# Designing a helical minibinder against a glutathione S-transferase: what each mutation teaches

The most distinctive residue of this site is a phenylalanine on a target helix, with an acid one turn before it and another just after. A binder has to cover that aromatic ring while dealing with the charge around it. The target is a glutathione S-transferase from Pleocyemata, a member of a family of detoxifying enzymes. The structures and outcomes below are all computed predictions of binding; nothing here has been measured.

Target: MSPVLGYWKDRCLAQSIRLLLAYKGVEYEDKQYEIGDPPDYDRTCWLSVKYKLELDFPNLPYYIDGDVKISQSVAILRYLGCRYGLEGGTEVERRRIDVLVNQAMDMEDQMLDVCYFNYDRKPQYLKELPRQIKQYCDFLGDRPWFAGETLTFADFLIYEFLDQHRVLDPTCLDAAPPLQRFITRLEALPPVREYMASPSFMTAPLFNKHSAYEIEQRAKKAAQKKK

Starting binder, 93 residues: MTLLQKLAYRLEFLADLFDEVFFFLEGYSAAYVRKLREEVEELKRKFRRIADDDKDMSENKRLYINEMIGRLEAMIRKLSEFEARVEAEERRR

Here is the predicted structure of the unmutated complex.
């Protein structure tokens, strides 16, 4: 039976996993749970199965691969990295991966807080963002990939979170040529390029329908149609 | 933490409890369901008070608050239905 990735019908914490699976050409079911329309924002499609999947910690995203049944997005990415040769090999590479992954999740948590619950802070967050971007530039250095000479699961994670920030602010990487080159390099990987050109590739939405960010995107879209 | 952030976190907490009641209704008394509905109604009033008190609110903030009021109203309607169903079951016992 093919593996199953379960998540909401958005990018957020699952899109990096989808990118990695596409890069390795893994045949899997991309199970996308769609939250219902306003005002209900009905979550029944997920809740009806949540406690029936034999997950130790029932949550989204989850990955089921035979007897392997795991939740937690980074745990899923690391499992796939190990399974498909994207985990790094040296102590230096593993240490760099661990630092990067934890830092990237902190950055994404900041973005999620702003976009879900603290949207008035968005201009200030974007003003502060260049300092964080520079830290990633410095950490990458002259390396082709964040761990070093080899592509790892961590590169898919940071790529996706950087791209989510590009959606929020298209200019955020203008002063970051090393990251621009990194993004171009990952997007040029033939299986990634093919996936991004396919109808399966999700460019939007970033987050759940009830987030302040996505509420704004729907309002903007509705206003454009009336013109 | 702003008042709106506190209310938004409270909303997500109540939405999780609402989901548990929705799927595991047989484990909840009518009194419990009524209490939850009352807490959702109080939260809705708090969101409305923010909208009434902040004349300089950004359009995005007003839009978010209106969406959350609508969400809370939908929860209240469903909880009222749950409450009636659970009360009917309790009388049959």
């Amino acid at each position: 039976m093919s593996p199953v990735l379960g998540y909401w019908k958005d990018r957020c914490l699952a899109q990096s996993i989808r990118l990695l699976l596409a890069y390795k050409g893994v045949e899997y079911e991309d199970k996308q749970y769609e939250i219902g329309d306003p005002p209900d924002y009905d979550r029944t499609c997920w809740l009806s199965v949540k406690y029936k999947l034999e997950l130790d910690f029932p949550n989204l995203p989850y990955y089921i691969d035979g007897d392997v049944k795991i939740s937690q997005s980074v745990a899923i990415l690391r499992y796939l990295g190990c399974r498909y040769g994207l985990e790094g090999g040296t102590e230096v590479e593993r240490r760099r991966i661990d630092v990067l992954v934890n830092q990237a999740m902190d950055m994404e948590d900041q973005m999620l807080d702003v976009c879900y619950f603290n949207y008035d802070r968005k201009p200030q967050y974007l003003k502060e963002l260049p300092r964080q971007i520079k830290q990633y530039c410095d950490f990458l250095g002259d390396r082709p990939w964040f761990a070093g000479e080899t592509l790892t699961f961590a590169d898919f994670l940071i790529y996706e979170f950087l791209d989510q920030h590009r959606v929020l602010d298209p200019t955020c990487l203008d002063a970051a040529p090393p990251l621009q080159r990194f993004i171009t390099r990952l997007e040029a990987l033939p299986p990634v390029r093919e996936y991004m050109a396919s109808p399966s590739f999700m460019t939007a939405p970033l987050f759940n329908k009830h987030s302040a960010y996505e509420i704004e995107q729907r309002a903007k879209k509705a206003a454009q149609k009336k013109k | 933490m702003t008042l709106l952030q506190k209310l938004a976190y409270r909303l997500e907490f109540l939405a999780d409890l609402f989901d548990e009641v929705f799927f595991f209704l047989e484990g909840y008394s009518a009194a419990y369901v009524r209490k939850l509905r009352e807490e959702v109604e109080e939260l809705k009033r708090k969101f409305r008070r923010i909208a009434d008190d902040d004349k300089d609110m950004s359009e995005n903030k007003r839009l978010y608050i209106n969406e959350m009021i609508g969400r809370l109203e939908a929860m209240i309607r469903k909880l009222s239905e749950f409450e009636a169903r659970v009360e009917a079951e309790e009388r049959r016992r």

The phenylalanine is Phe117, and its acidic neighbors are Asp113 and Asp120. In the starting model, binder helix 1 lays Ala8, Tyr9 and Glu12 against Phe117, and its Asp16 and Asp19 pair with target Arg43. Binder helix 3 runs past target Tyr119, Ala212 and Ile215 towards the loop holding Pro39, Asp40 and Tyr41. Each trial below is compared with the running best.

## 1. R71F

Arg71 is on binder helix 3, where it packs against target Tyr41 with its positive charge close to that of Arg43. R71F is predicted to render the binder more potent at binding the target, a plain improvement, so it is carried forward. Phe71 now packs against Asp40, Tyr41 and Arg43, and binder Glu12 gains a hydrogen bond to His210. The likely reason is that an aromatic ring suits Tyr41 and removes the repulsion with Arg43.

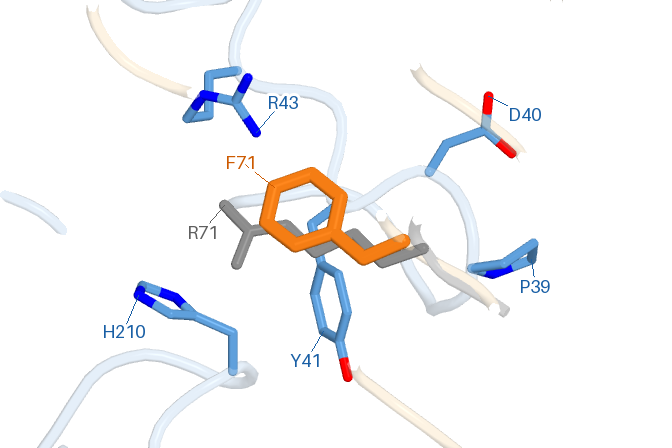
Close-up of R71F with target residues Pro39, Asp40, Tyr41, Arg43 and His210; the old side chain is gray, the new one orange and the target blue. Here and below, any dashes link polar atoms that lie close in one sampled model; the text goes by what most predictions agree on, which may be fewer bonds.

## 2. E67Y

Glu67, also on helix 3, hydrogen-bonds to target Tyr41 and packs against Ile215. The thing to know about E67Y is that it is predicted to leave the interaction with the target about where it was, so the running best stays. Tyr67 keeps Ile215 and adds Pro38, but loses the hydrogen bond to Tyr41. Perhaps the added packing roughly pays for the lost polar contact.

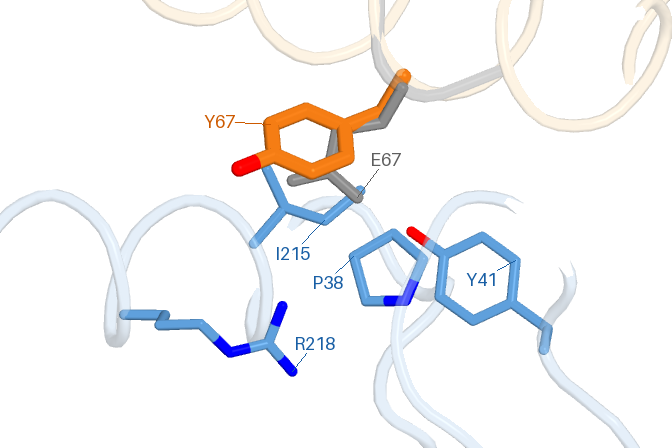
Close-up of E67Y with target residues Pro38, Tyr41, Ile215 and Arg218.

## 3. Q5Y and A8M

Both positions are on helix 1. In the running best, Gln5 hydrogen-bonds to target Asp113 and Asn118 and packs against Phe117 and Asn118, while Ala8 packs against Phe117. After Q5Y and A8M, the binder is predicted to show a large loss in affinity relative to the running best, and the pair is dropped. Tyr5 still packs against Asp113, Phe117 and Asn118 but makes no hydrogen bond, and Met8 stays on Phe117. Elsewhere, Glu12 loses His210 and Lys78 loses its salt bridge with Asp40, while Tyr64 gains a hydrogen bond to the backbone of Tyr116. Two larger side chains may crowd this stretch of helix, though the trial cannot say which one does the harm.

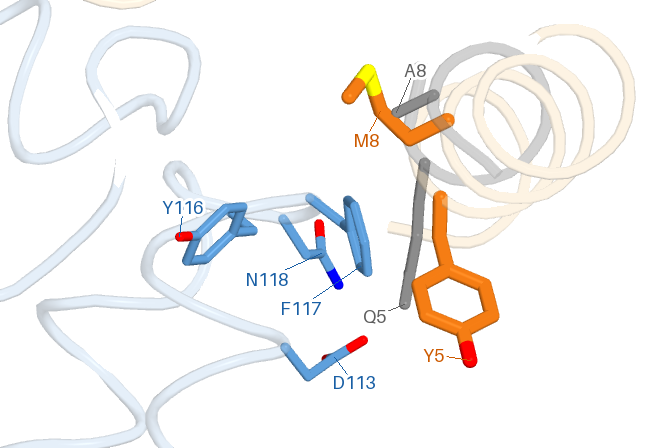
Close-up of Q5Y and A8M with target residues Asp113, Tyr116, Phe117 and Asn118.

## 4. Q5E and E12D

Gln5 has the contacts just described, and Glu12 packs against Phe117 and hydrogen-bonds to His210. With Q5E and E12D in place, target binding is predicted to be diminished, plainly but not drastically, and the running best stands. Glu5 loses Asp113 and Phe117, keeps Asn118 and forms a salt bridge with target Arg121. Asp12 keeps Phe117 but not His210. A likely contributor is the negative charge placed near Asp113, though the two mutations are not separated.

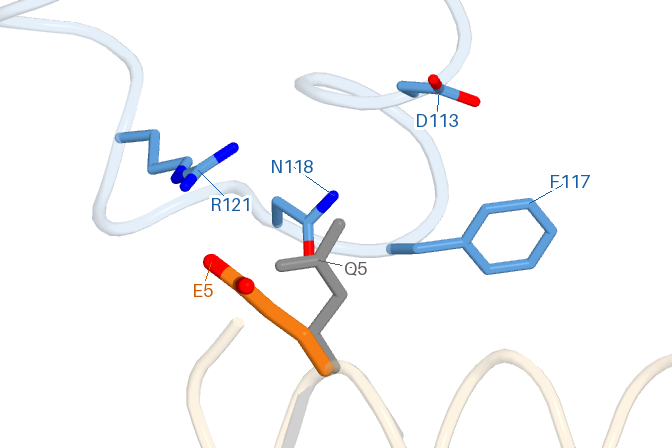
Close-up of Q5E with target residues Asp113, Phe117, Asn118 and Arg121.

## 5. N60D, Y64F and E67L

These three sit along helix 3. Asn60 packs against Tyr119 and Glu216 and hydrogen-bonds to Glu216, Tyr64 packs against Ala212 and Ile215, and Glu67 holds Tyr41 and Ile215. Together, N60D, Y64F and E67L are predicted to render the binder far less potent at binding the target, and they are not kept. The model no longer settles on a trustworthy placement, so there are no new contacts to read. Asp60 would put a negative charge near Glu216, which may contribute, but the blame cannot be divided.

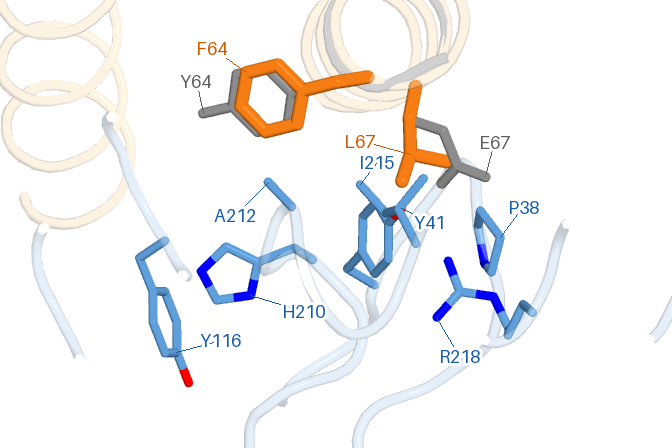
Close-up of E67L and Y64F, laid onto the earlier design's pose, with target residues Pro38, Tyr41, Tyr116, His210, Ala212, Ile215 and Arg218.

## 6. F71V

Phe71, brought in by the first trial, packs against Asp40, Tyr41 and Arg43. The thing to know about F71V is that it is predicted to weaken the interaction with the target severely, so Phe71 stays. The variant's binding mode is too uncertain to list contacts. Since this is a single mutation, the loss belongs to position 71. Valine is smaller and has no aromatic ring, so it probably covers Tyr41 and its neighbors poorly.

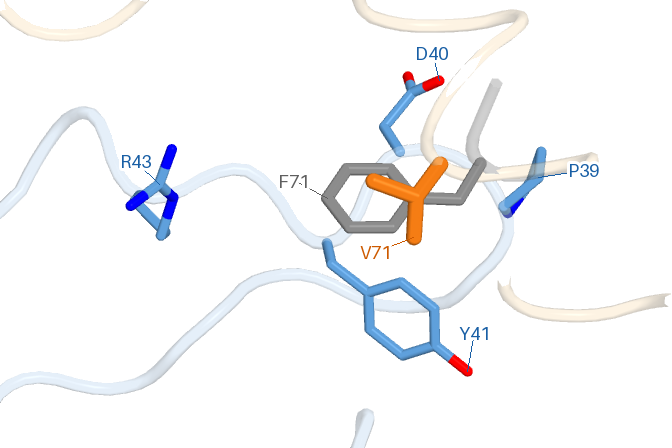
Close-up of F71V with target residues Pro39, Asp40, Tyr41 and Arg43.

## 7. Y9I, M68F and G70S

Tyr9 on helix 1 hydrogen-bonds to Asp113 and packs against Phe117. On helix 3, Met68 only grazes Tyr41, His210 and Ile215, and Gly70 lightly meets Pro39. After Y9I, M68F and G70S, the binder is predicted to show a large loss in affinity relative to the running best, which remains unchanged. Again the prediction gives no dependable arrangement to inspect. Isoleucine cannot make tyrosine's side-chain hydrogen bond to Asp113, a plausible part of the loss, but the other two changes may matter as well.

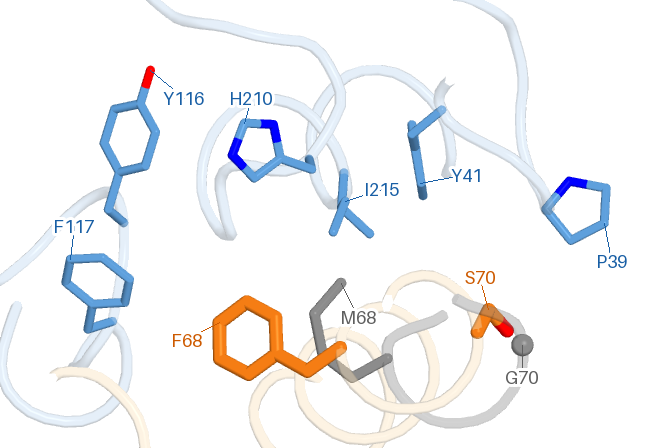
Close-up of M68F and G70S with target residues Pro39, Tyr41, Tyr116, Phe117, His210 and Ile215.

## 8. Q5R, F23A and N60V

Gln5 hydrogen-bonds to Asp113 and Asn118, Phe23 on helix 1 packs against Leu47, and Asn60 packs against Tyr119 and Glu216 with a hydrogen bond to the latter. With Q5R, F23A and N60V, target binding is predicted to be enhanced, a plain gain, and all three are carried forward. Arg5 forms a salt bridge with Asp113 and still packs against Phe117 and Asn118. Ala23 makes only slight contact with Leu47 and Tyr51, and Val60 keeps its packing but gives up the hydrogen bond. The new charge pair at Asp113 is the likeliest source of the gain, though it arrives in company.

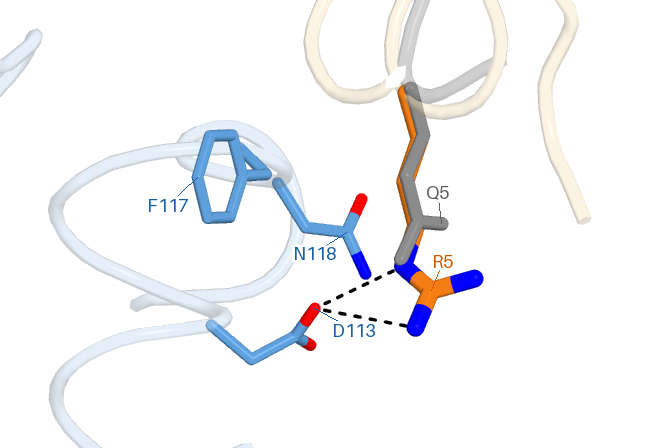
Close-up of Q5R with target residues Asp113, Phe117 and Asn118.

## 9. E12K, E20L and A74Y

Glu12 touches Phe117 and His210. Glu20, further along helix 1, has a salt bridge with Lys50 and both packs against and hydrogen-bonds to Tyr51, while Ala74 on helix 3 packs against Asp40. E12K, E20L and A74Y together are predicted to render the binder less potent at binding the target, by a plain margin, and are set aside. Lys12 keeps only Phe117, Leu20 has little left but a light touch on Tyr51, and Tyr74 gains nothing beyond Asp40. Losing the charge pair with Lys50 probably contributes.

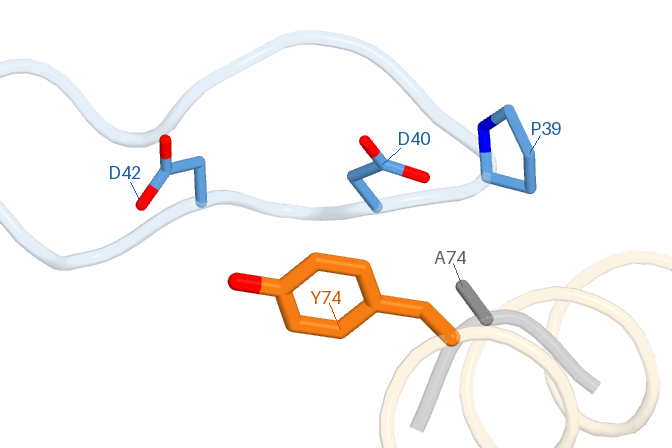
Close-up of A74Y with target residues Pro39, Asp40 and Asp42.

## 10. E12M

Here Glu12, with its packing on Phe117 and hydrogen bond to His210, is changed alone. The thing to know about E12M is that it is predicted to leave the interaction with the target about the same, so the running best does not move. Met12 packs against Phe117 without the hydrogen bond. Hydrophobic contact with the ring may make up for the lost polar one.

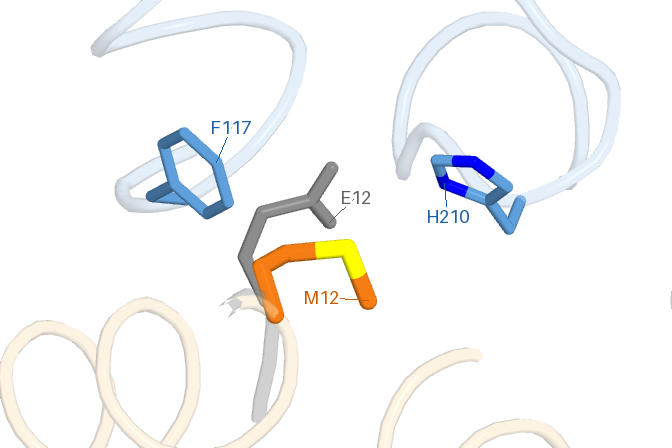
Close-up of E12M with target residues Phe117 and His210.

## 11. R5E and R77E

Arg5 pairs with Asp113 and packs against Phe117 and Asn118; Arg77 on helix 3 pairs with Asp40. After R5E and R77E, the binder is predicted to show a large loss in affinity relative to the running best, and both arginines stay. Glu5 sits near Asp113 with matching charge, holding Asn118 and Arg121 instead, and Glu77 has no lasting contact. Replacing attraction to target acids with repulsion is the likely reason, with the two sites unseparated.

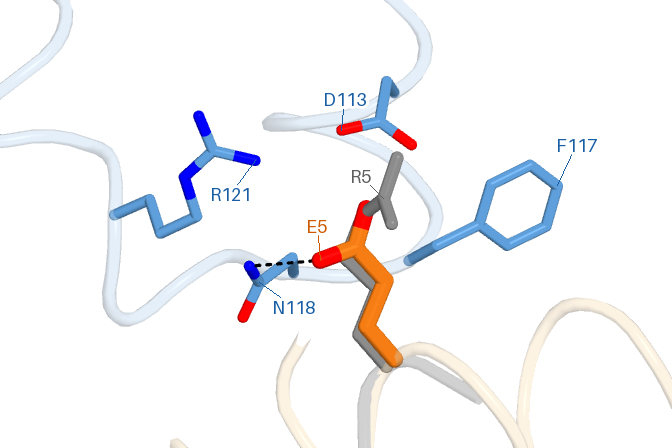
Close-up of R5E with target residues Asp113, Phe117, Asn118 and Arg121.

## 12. D16G and F22Q

In the running best, Asp16 no longer has a stable contact with the target, while Phe22, also on helix 1, packs against Thr44 and Leu47. With D16G and F22Q, target binding is predicted to be enhanced, again plainly, and both are carried forward. Gly16 still touches nothing lasting, and Gln22 keeps Thr44 but not Leu47. The contacts do not explain this gain.

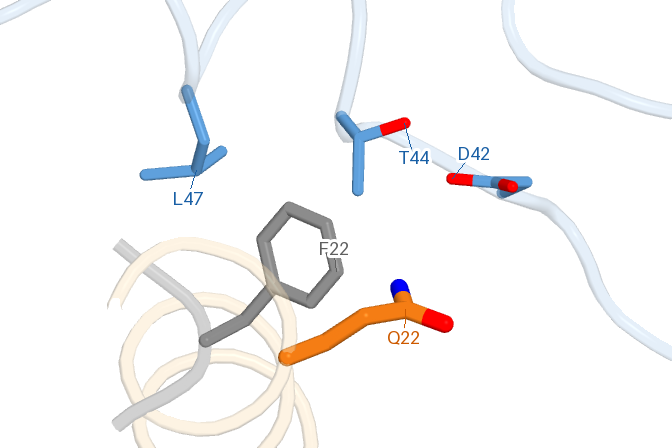
Close-up of F22Q with target residues Asp42, Thr44 and Leu47.

## 13. A8G, A15V and D52R

Ala8 packs against Phe117, Ala15 just reaches Arg43, and Asp52 on helix 2 is away from the target. A8G, A15V and D52R are predicted to render the binder less potent at binding the target, a plain loss, and are not adopted. Gly8 makes only marginal contact with Phe117, Val15 does no more than alanine did, and Asp19 loses its packing on Arg43. Glycine's missing side chain may leave Phe117 less well covered, but the mutations come as a set.

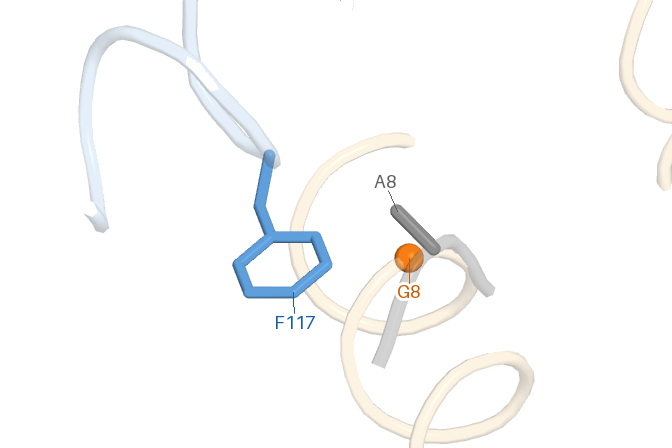
Close-up of A8G with target residue Phe117.

## 14. E12M and K61L

Glu12 has its usual contacts, and Lys61 on helix 3 packs against and forms a salt bridge with Asp120. The thing to know about E12M with K61L is that the pair is predicted to weaken the interaction with the target greatly, so neither is kept. Met12 packs against Phe117 and His210, but Leu61 hardly meets Asp120. As E12M alone was near neutral, the lost charge pair at Asp120 is the likelier cause.

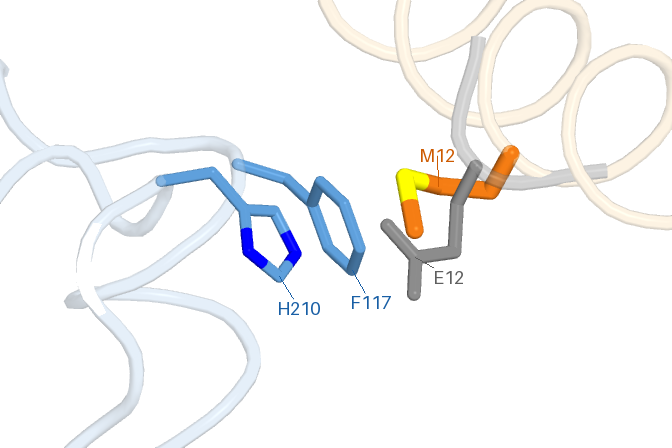
Close-up of E12M with target residues Phe117 and His210.

## 15. E20P and L63W

Glu20 holds Lys50 and Tyr51, and Leu63 on helix 3 packs against Ile215. After E20P and L63W, the binder is predicted to show a large loss in affinity relative to the running best, which stands. No reliable interface emerges from the model. Proline tends to break helices and cannot pair with Lys50, so it is a reasonable suspect, with the bulky tryptophan another.

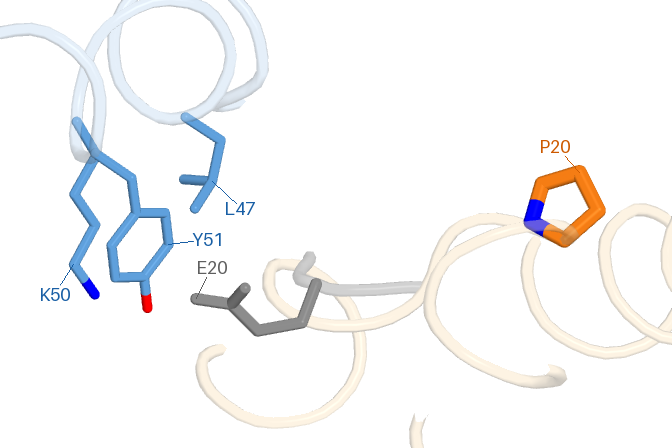
Close-up of E20P, laid onto the earlier design's pose, with target residues Leu47, Lys50 and Tyr51.

## 16. M1G and F24R

Met1 has no steady contact, and Phe24, in the loop after helix 1, packs against Tyr51. With M1G and F24R, target binding is predicted to be preserved at about the same level, and the running best is retained. Arg24 still packs against Tyr51, and Gly1 brushes Asn118 and Asp120. Lys61 loses its packing on Asp120 and Ala74 its packing on Pro39. Arginine's long side chain can evidently stand in for phenylalanine in this model.

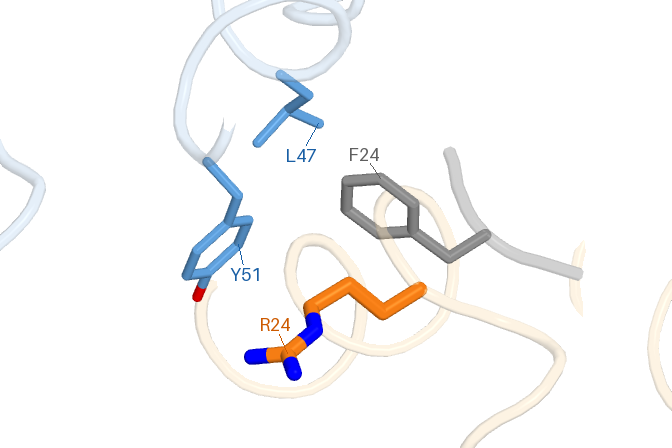
Close-up of F24R with target residues Leu47 and Tyr51.

## 17. M1G, E12M and F24R

The previous pair returns with E12M, which again replaces a residue touching Phe117 and His210. M1G, E12M and F24R are predicted to render the binder neither more nor less potent at binding the target, to within a small margin, so nothing is carried forward. Met12 packs against both Phe117 and His210, Arg24 loses Tyr51, and Phe71 gains packing on Arg43. The contact with Tyr51 at position 24 therefore looks dispensable.

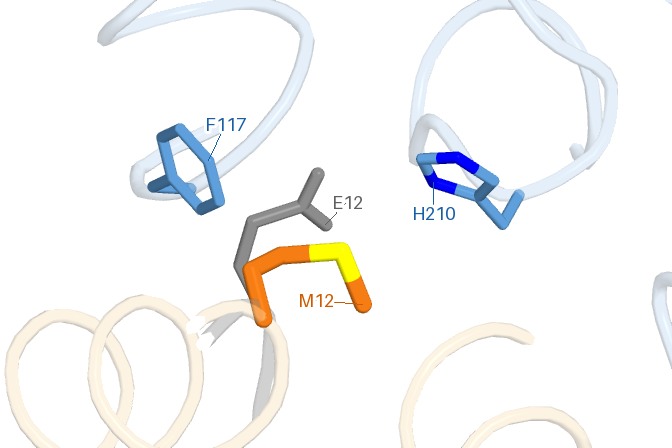
Close-up of E12M with target residues Phe117 and His210.

## 18. R5E, A15D and V60Y

Arg5 pairs with Asp113, Ala15 lies at the edge of Arg43, and Val60 packs against Tyr119 and Glu216. The thing to know about R5E, A15D and V60Y is that together they are predicted to weaken the interaction with the target greatly, and the running best survives. Asp15 does gain a salt bridge with Arg43, but Glu5 trades Asp113 for Arg121 and Tyr60 loses Tyr119. Losing the favorable charge pair at Asp113 likely contributes, though the trial does not isolate it.

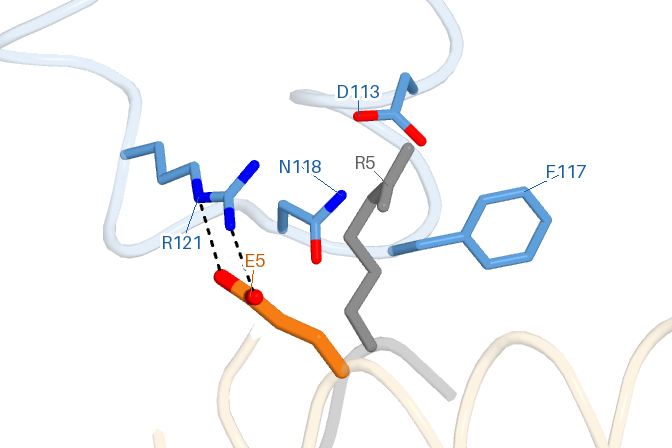
Close-up of R5E with target residues Asp113, Phe117, Asn118 and Arg121.

## The final design

The overall best is the design reached in trial 12, carrying R71F, Q5R, F23A, N60V, D16G and F22Q. It is predicted to bind far better than the start, through an interface modelled with confidence.

Final binder: MTLLRKLAYRLEFLAGLFDEVQAFLEGYSAAYVRKLREEVEELKRKFRRIADDDKDMSEVKRLYINEMIGFLEAMIRKLSEFEARVEAEERRR

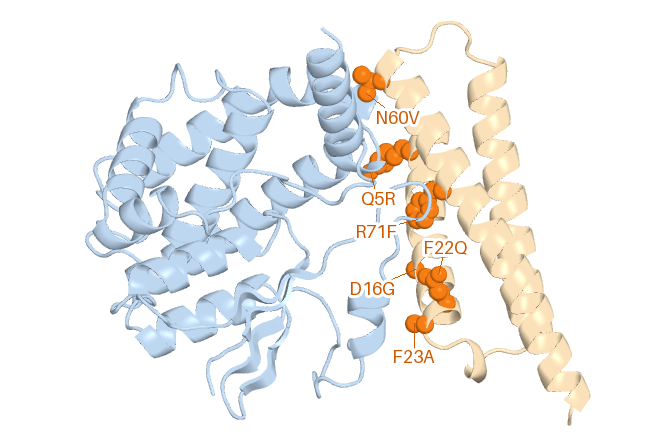
The whole final complex, target pale blue and binder pale orange, with the side chains that differ from the start as orange spheres.

## What this target wants from a binder

The clearest lesson is at position 71, where both mutations were made alone: the predictions favor an aromatic phenylalanine beside Tyr41 over arginine or the smaller valine.

Around Phe117, they favor a positive side chain at position 5 to meet Asp113. Glutamate there accompanies a loss every time, though always with other changes. Small Ala8 and hydrogen-bonding Tyr9 also look worth keeping, on evidence from combined mutations only. Position 12 tolerates glutamate or methionine, so its hydrogen bond to His210 seems optional.

The target's other charges want opposites. Lys61 facing Asp120, Glu20 facing Lys50 and Arg77 near Asp40 all appear useful, with some doubt because none was changed alone. Along helix 3, Val60 against Tyr119, and Leu63 and Tyr64 against Ile215, are the safer choices so far, while position 67 accepts glutamate or tyrosine.

What to avoid, on these predictions, is negative charge near Asp113, loss of the aromatic ring at 71, and proline within helix 1. Position 24 looks free to vary, and the benefit of D16G with F22Q remains unexplained.